Engineer: The starting design is a 69-residue minibinder against an ASCH domain-containing protein from Eubacteriales.

The target sequence is: MTEIEMWNEYNKINMNAQNYEAWSFGGNTPEMPDFLADLVLRGIKTATASAYPCYLYENAPLPALGGYNIILNTKGEAVCITETLKVYKIPFDQVSEEHAYKEGEFERTLESWRKIHAEIFTKELKCIGKEFTENMIVVCEEFKVVYPIKES

The binder starts as: NESDEELIRRVEAAAMRFLYMMGGKPPNERQRKAFRIVYEFRKDGEELSREELEEILRFLREVLAELEQ

In silico complex, binder last:
Amino acid sequence: MTEIEMWNEYNKINMNAQNYEAWSFGGNTPEMPDFLADLVLRGIKTATASAYPCYLYENAPLPALGGYNIILNTKGEAVCITETLKVYKIPFDQVSEEHAYKEGEFERTLESWRKIHAEIFTKELKCIGKEFTENMIVVCEEFKVVYPIKES
Amino acid sequence: NESDEELIRRVEAAAMRFLYMMGGKPPNERQRKAFRIVYEFRKDGEELSREELEEILRFLREVLAELEQ
């Protein structure tokens, strides 16, 4: 299913939804990004964090509250649509256990989250000529899957 | 039930750790098997028996220990 096909299906359910961003998770191999997309689809991953200095470097807007995102796999196929429920900036060293759990990754603990994200952010910041610090601002998002519709 | 769900989450964590540690490295034979197992788990993990999940978890943990050497 393409992103346009999935968006059209969602618009049948929510005709007021007008705009989306389509993207995929990053990674060195397709297995990790596709694994992360599946975690989102299953409602296990309901949050993400990104480095604020990267937004500044790219002159990119922050994620918008209420925004729609079509999550793609590495083949460019649409996996699901999310709606952004929270967006906030926080120092890296103040990210909560609750956020780490909602990211749904690895052990879902603050300890594992800090270790992995310090490694990731160190690499990303180096690419833009900056150093990772524990007081670096991260942009945290929380979201829910809005398509496909899940029975509960 | 809760214990089956916790086992699935432990397999998920091991699978993610494996993918992270491989990081684009060329795999040896056991690591290629681990990639296939992770792929199959991602597709059909909800249908696997508890015994199958426990075998997967043991295998992935062995491969992870080998990667740490």

How does it sit?

Analyst: Every structure and binding outcome here comes from computer prediction, with nothing measured. The binder's first helix lays Ala13, Ala15, Met16, Leu19 and Tyr20 across a largely hydrophobic patch that includes the target's Met32, Phe35, Phe106 and Ile116. At the edges, binder Glu12 pairs with target Arg42 and Arg108, and binder Arg17 with target Glu107. From the second helix, binder Val38 touches target Phe35, and the binder's own Arg42 forms a salt bridge with target Asp38.

Engineer: What does Arg17Lys do in the first helix?

Analyst: It is predicted to impair binding severely. Arginine lies against target Phe106 while pairing with Glu107. Lysine keeps the charge, but the mutant has no reliable pose, so contacts cannot explain the drop. The starting design remains the current lead.

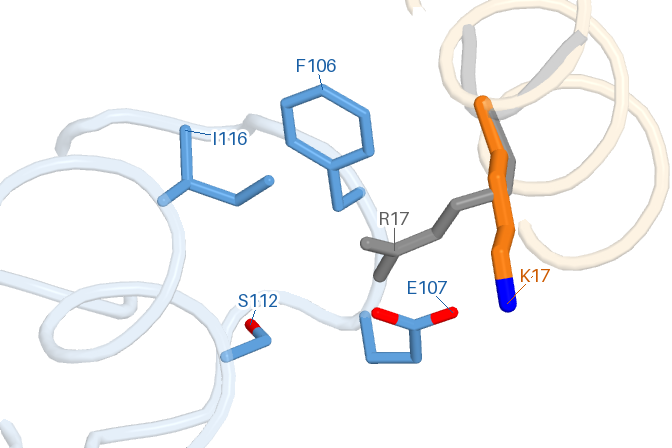
Arg17Lys is overlaid on the earlier pose near target Phe106 and Glu107, with the old side chain gray, the new one orange and target residues blue. Only one of the repeated predictions is pictured each time, with dashes for its possible hydrogen bonds; the description keeps to bonds found in a majority of the models.

Engineer: What about Arg9Gln, Tyr20Lys and Arg42His together?

Analyst: The calculation strongly disfavors them and cannot place the binder with confidence. Gln9 would relieve a possible repulsion with target Arg108. However, Lys20 replaces a ring that meets Phe106 and Ile116, and His42 probably cannot keep the salt bridge to Asp38. Either loss could contribute.

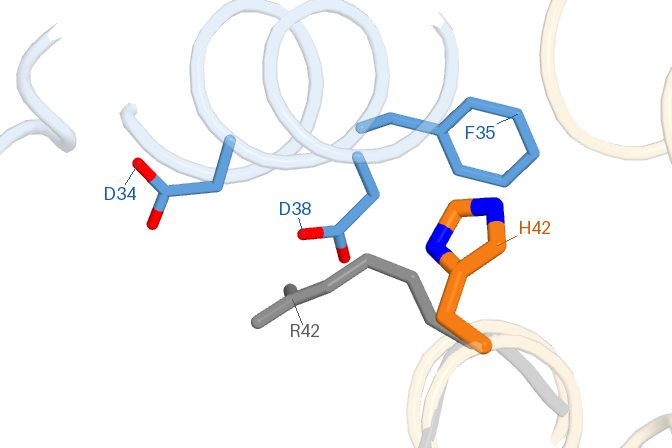
Arg42His is superimposed on the earlier pose beside target Asp34, Phe35 and Asp38.

Engineer: And Gly45Val, in the second helix?

Analyst: That is predicted to improve binding. Glycine makes no lasting contact, whereas valine grazes target Arg42, and binder Phe41 now reaches target Phe35. Replacing a flexible glycine may also steady the helix. This mutant becomes the current lead.

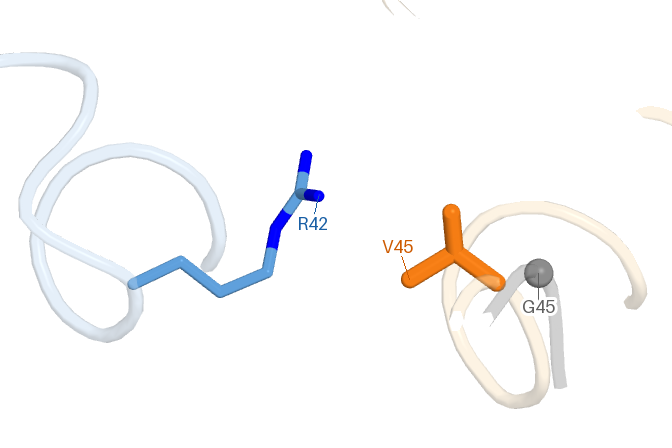
Gly45Val is shown with target Arg42.

Engineer: How does Met16Tyr fare on that lead?

Analyst: It is heavily disfavored. Methionine sits centrally, among target Met32, Phe35, Leu39, Glu105 and Phe106. A rigid ring may be hard to accommodate in this particular design, but there is no dependable pose to check that against. Met16 stays.

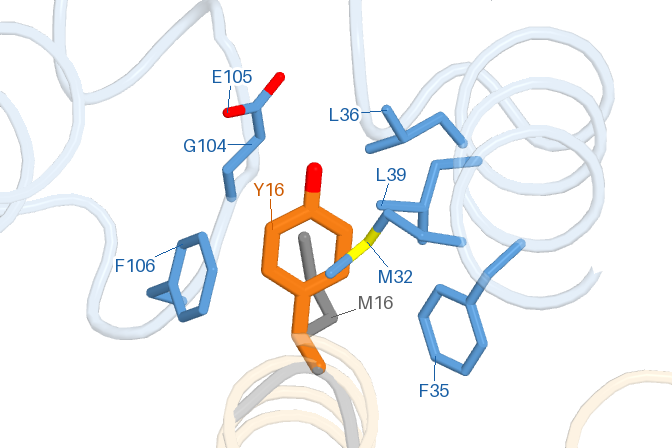
Met16Tyr is laid onto the earlier pose among target Met32, Phe35, Leu39, Glu105 and Phe106.

Engineer: Suppose we combine Ala15Ile and Arg17Glu?

Analyst: Predicted binding falls sharply, and the binder's placement becomes uncertain. Isoleucine adds bulk where alanine rests against target Phe35, while glutamate puts a negative charge near Glu107. Crowding and repulsion are both plausible, and neither edit is kept.

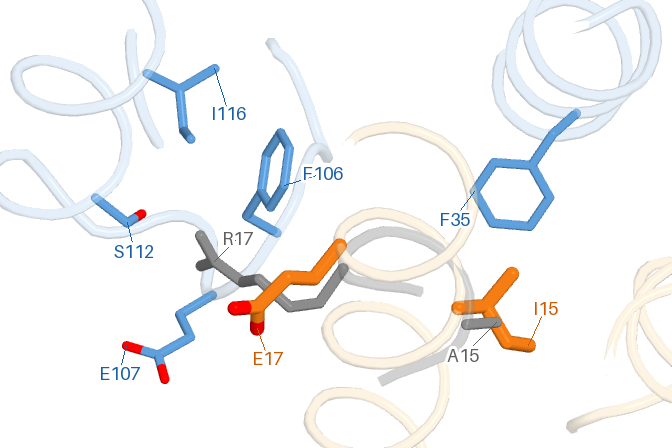
Arg17Glu and Ala15Ile appear with target Phe35, Phe106 and Glu107.

Engineer: What happens with Arg17Lys alongside Arg32Glu?

Analyst: The calculation favors the pair, and both enter the current lead. Lys17 keeps the contact with target Phe106, though the Glu107 salt bridge is absent here. Position 32, in the second helix, has no steady target contact before or after, so the interface offers little explanation. Since Arg17Lys alone is disfavored in the starting design, Glu32, Val45 or both may change how it is tolerated.

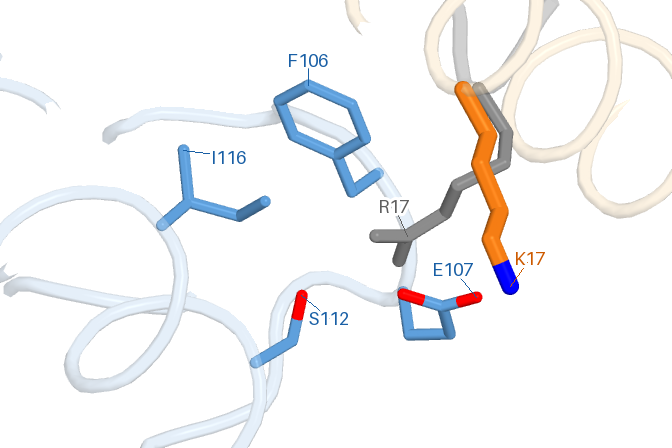
Arg17Lys is shown near target Phe106, Glu107 and Ile116.

Engineer: How about Glu12Asp with Tyr20Phe?

Analyst: Together they are predicted to improve binding, and both carry forward. The shorter Asp12 keeps target Phe35 and the salt bridge to Arg42, but loses Arg108. Phe20 gives up the hydrogen bond to Glu119 and the contact with Ile120, while lying against Phe106, Ile116 and Glu119. Those polar links seem dispensable, though the gain cannot be assigned to either edit.

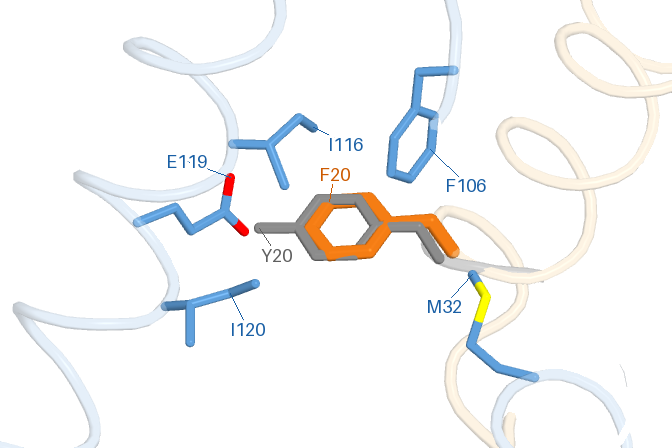
Tyr20Phe is drawn with target Phe106, Ile116, Glu119 and Ile120.

Engineer: What comes of Lys17Gln and Val38Pro?

Analyst: They are strongly disfavored, so the lead stands. In the current lead, Lys17 does pair with target Glu107, while neutral glutamine only rests on Phe106. Pro38 still touches target Phe35, but proline lacks the backbone NH for a helical hydrogen bond and may distort the second helix. Binder Phe41 loses target Phe35, although Phe20 gains Ile120 and Tyr39 gains Glu31.

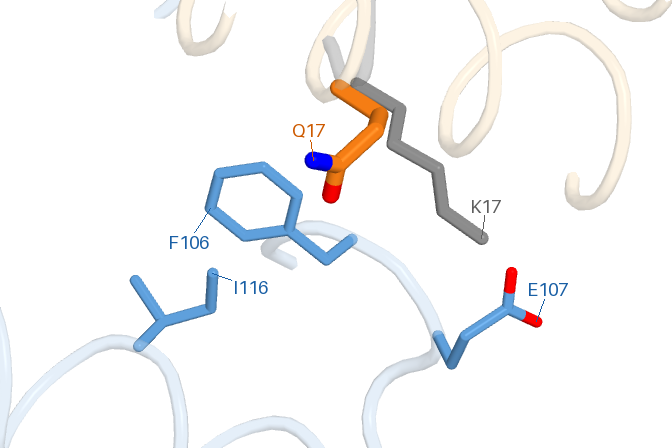
Lys17Gln is shown beside target Phe106 and Glu107.

Engineer: And Met16Phe by itself?

Analyst: Predicted binding is essentially unchanged. The ring keeps most of methionine's neighbors, exchanging target Leu39 for Leu36 and Ile116. Binder Phe20 shifts from Phe106 to Ile120, and both Asp12 and Phe41 lose target Phe35. An aromatic fits here, but its gains may be offset nearby. The current lead keeps methionine.

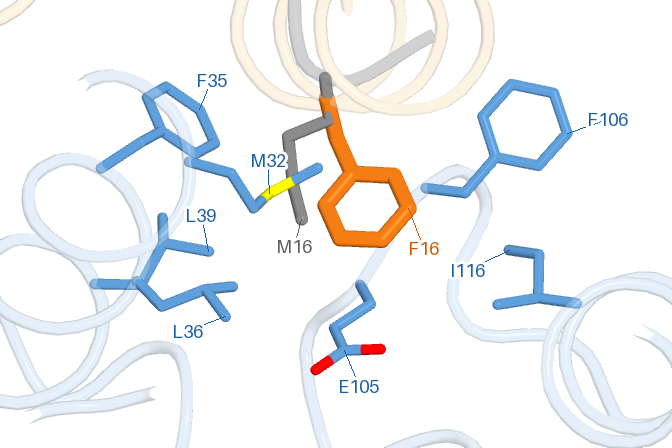
Met16Phe appears among target Met32, Phe35, Leu36, Leu39, Phe106 and Ile116.

Engineer: What if Met16Tyr comes with Tyr39Glu and Phe41Tyr?

Analyst: That mutant is favored and becomes the current lead. Tyr16 meets the same target residues as Phe16 and adds a hydrogen bond to Glu105. Again Phe20 trades Phe106 for Ile120, and Asp12 leaves target Phe35. In the second helix, position 39 has no steady contact either way, and Tyr41 only brushes target Phe35 and Arg42. The hydrogen bond may help, but these edits arrive together, and Met16Tyr alone is disfavored in an earlier lead. Its value appears to depend on the surrounding sequence.

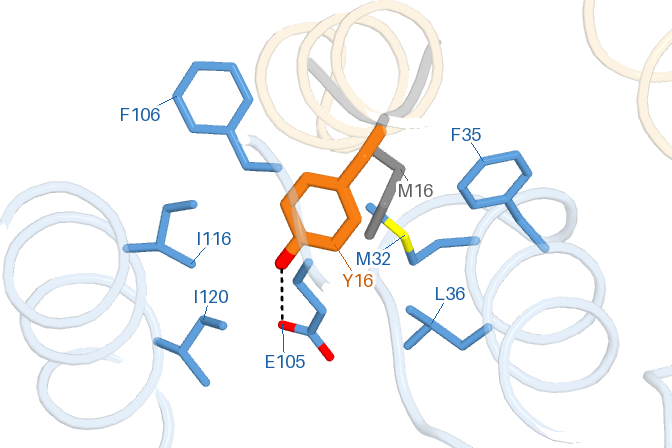
Met16Tyr is shown with target Met32, Phe35, Leu36, Glu105, Phe106 and Ile116.

Engineer: Where do Val45Ile and Glu47Ser leave us?

Analyst: About level in the calculation, so neither is adopted. Isoleucine rests on target Arg42 as valine does, and position 47 makes no regular contact in either form. Binder Arg9 picks up target Ile44, while binder Arg42 loses its salt bridge to Asp38.

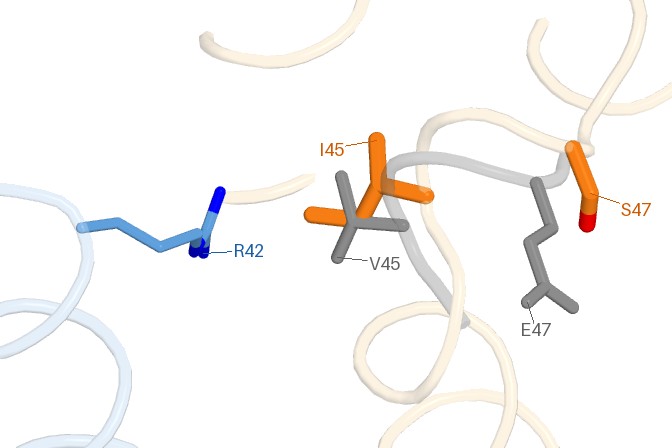
Val45Ile and Glu47Ser are drawn with target Arg42.

Engineer: What about restoring the original residues with Asp12Glu, Lys17Arg and Phe20Tyr?

Analyst: That is predicted to impair binding greatly, and no trustworthy pose emerges. In the current lead, Asp12 pairs with target Arg42, Lys17 touches Phe106, and Phe20 meets Ile116, Glu119 and Ile120. All the replacements are larger and might not suit an interface that now holds Tyr16. The lead is retained.

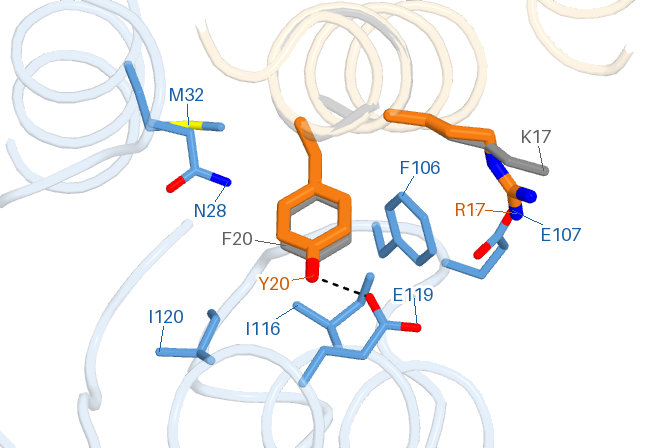
Phe20Tyr and Lys17Arg appear with target Phe106, Glu107, Ile116, Glu119 and Ile120.

Engineer: And Lys17Tyr, Gly23Thr and Arg42Glu?

Analyst: The calculation strongly disfavors this set, leaving the pose unresolved and the lead in place. Tyr17 removes a positive charge beside target Phe106. Thr23 adds a side chain in the loop where glycine skims Asn28 and Thr29. Glu42 would face Asp38 with a like charge. Any of these could be responsible.

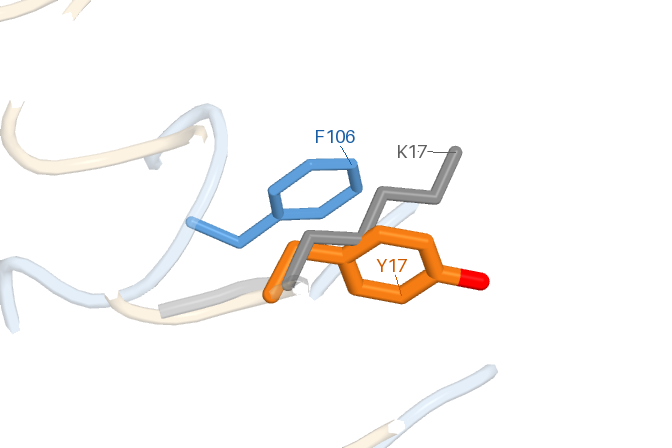
Lys17Tyr is overlaid on the earlier pose next to target Phe106.

Engineer: How do Leu19Tyr and Phe35Tyr compare with the lead?

Analyst: They are predicted to impair binding and are not kept. Binder Tyr19 retains leucine's contacts with target Glu31, Met32 and Phe35, and binder Tyr35 still meets Glu31. Binder Arg42 gains a hydrogen bond to the backbone of Asp34, while Val45 loses target Arg42. Neither new hydroxyl finds a hydrogen bond to the target, but the contacts explain the decline only weakly.

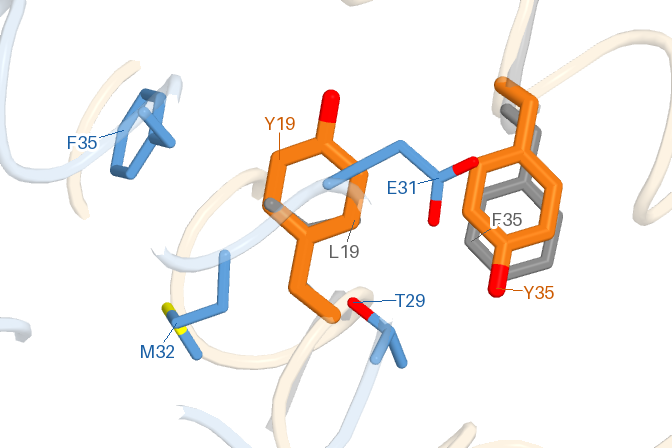
Leu19Tyr and Phe35Tyr are shown near target Thr29, Glu31, Met32 and Phe35.

Engineer: What does Asp44Asn with Val45Ile do?

Analyst: It makes no appreciable difference to predicted binding, and the current lead holds. Neither residue at 44 consistently reaches the target, and Ile45 simply takes over valine's contact with target Arg42.

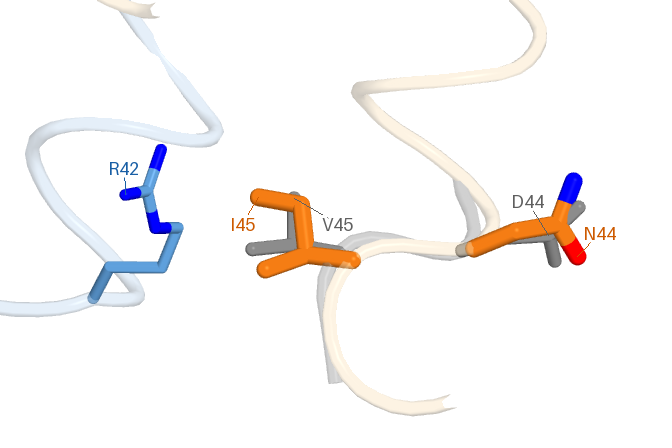
Val45Ile and Asp44Asn appear with target Arg42.

Engineer: And Arg30Lys with Val45Ile?

Analyst: The calculation rates it much the same as the lead, which stays. Position 30, in the second helix, keeps its charge and makes no steady target contact. Ile45 only grazes target Arg42, so its extra carbon seems to offer little.

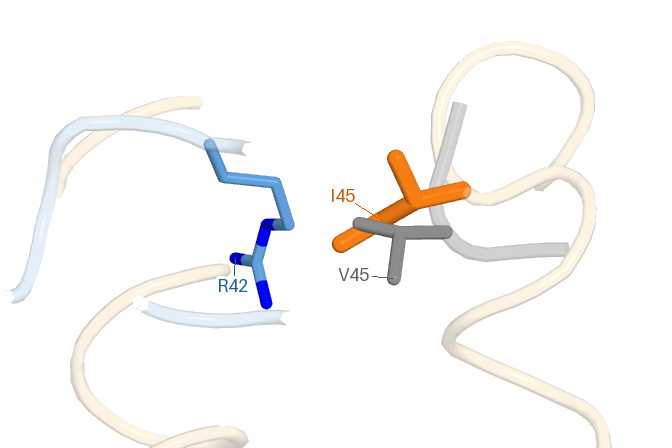
Val45Ile is drawn beside target Arg42.

Engineer: Which design comes out best overall?

Analyst: The one carrying Glu12Asp, Met16Tyr, Arg17Lys, Tyr20Phe, Arg32Glu, Tyr39Glu, Phe41Tyr and Gly45Val. It is predicted to bind far better than the start, with a confidently modelled interface.

Its sequence is: NESDEELIRRVDAAAYKFLFMMGGKPPNERQEKAFRIVEEYRKDVEELSREELEEILRFLREVLAELEQ

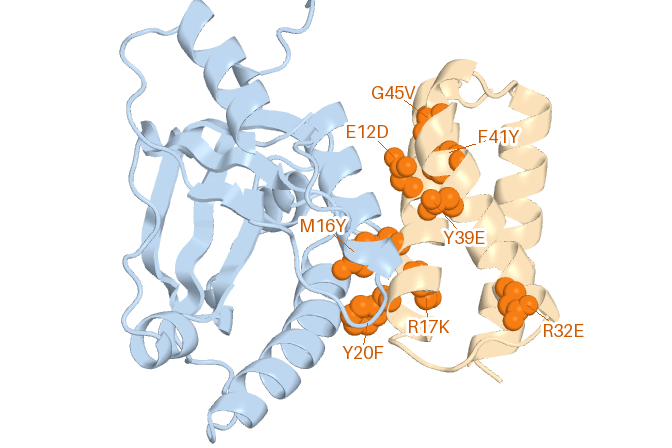
The final complex shows the target in pale blue and the binder in pale orange, with side chains that differ from the start as orange spheres.

Engineer: So what does this target want from a binder?

Analyst: The predictions favor a helix that covers the patch around target Met32, Phe35, Phe106 and Ile116. In the best design, small alanines sit at binder positions 13 and 15, with leucine at 19 and phenylalanine at 20. Central position 16 takes methionine or, in a suitable background, an aromatic, with tyrosine able to hydrogen-bond to Glu105.

Around that core, the favored designs put an acid at 12 against target Arg42, a positive side chain at 17 near Phe106 and Glu107, and arginine at 42 facing Asp38. The second helix adds hydrophobic support from binder Phe35 and Val38, and valine or isoleucine at 45.

The calculation disfavors mutants that remove the positive charge at 17 or 42, or that contain lysine at 20, proline at 38, extra bulk at 15 or 23, or tyrosines at 19 and 35. Those warnings come from combined edits, so individual blame is uncertain. Context matters too: Lys17 and Tyr16 are each disfavored alone in an earlier design, yet both belong to the one with the best predicted binding.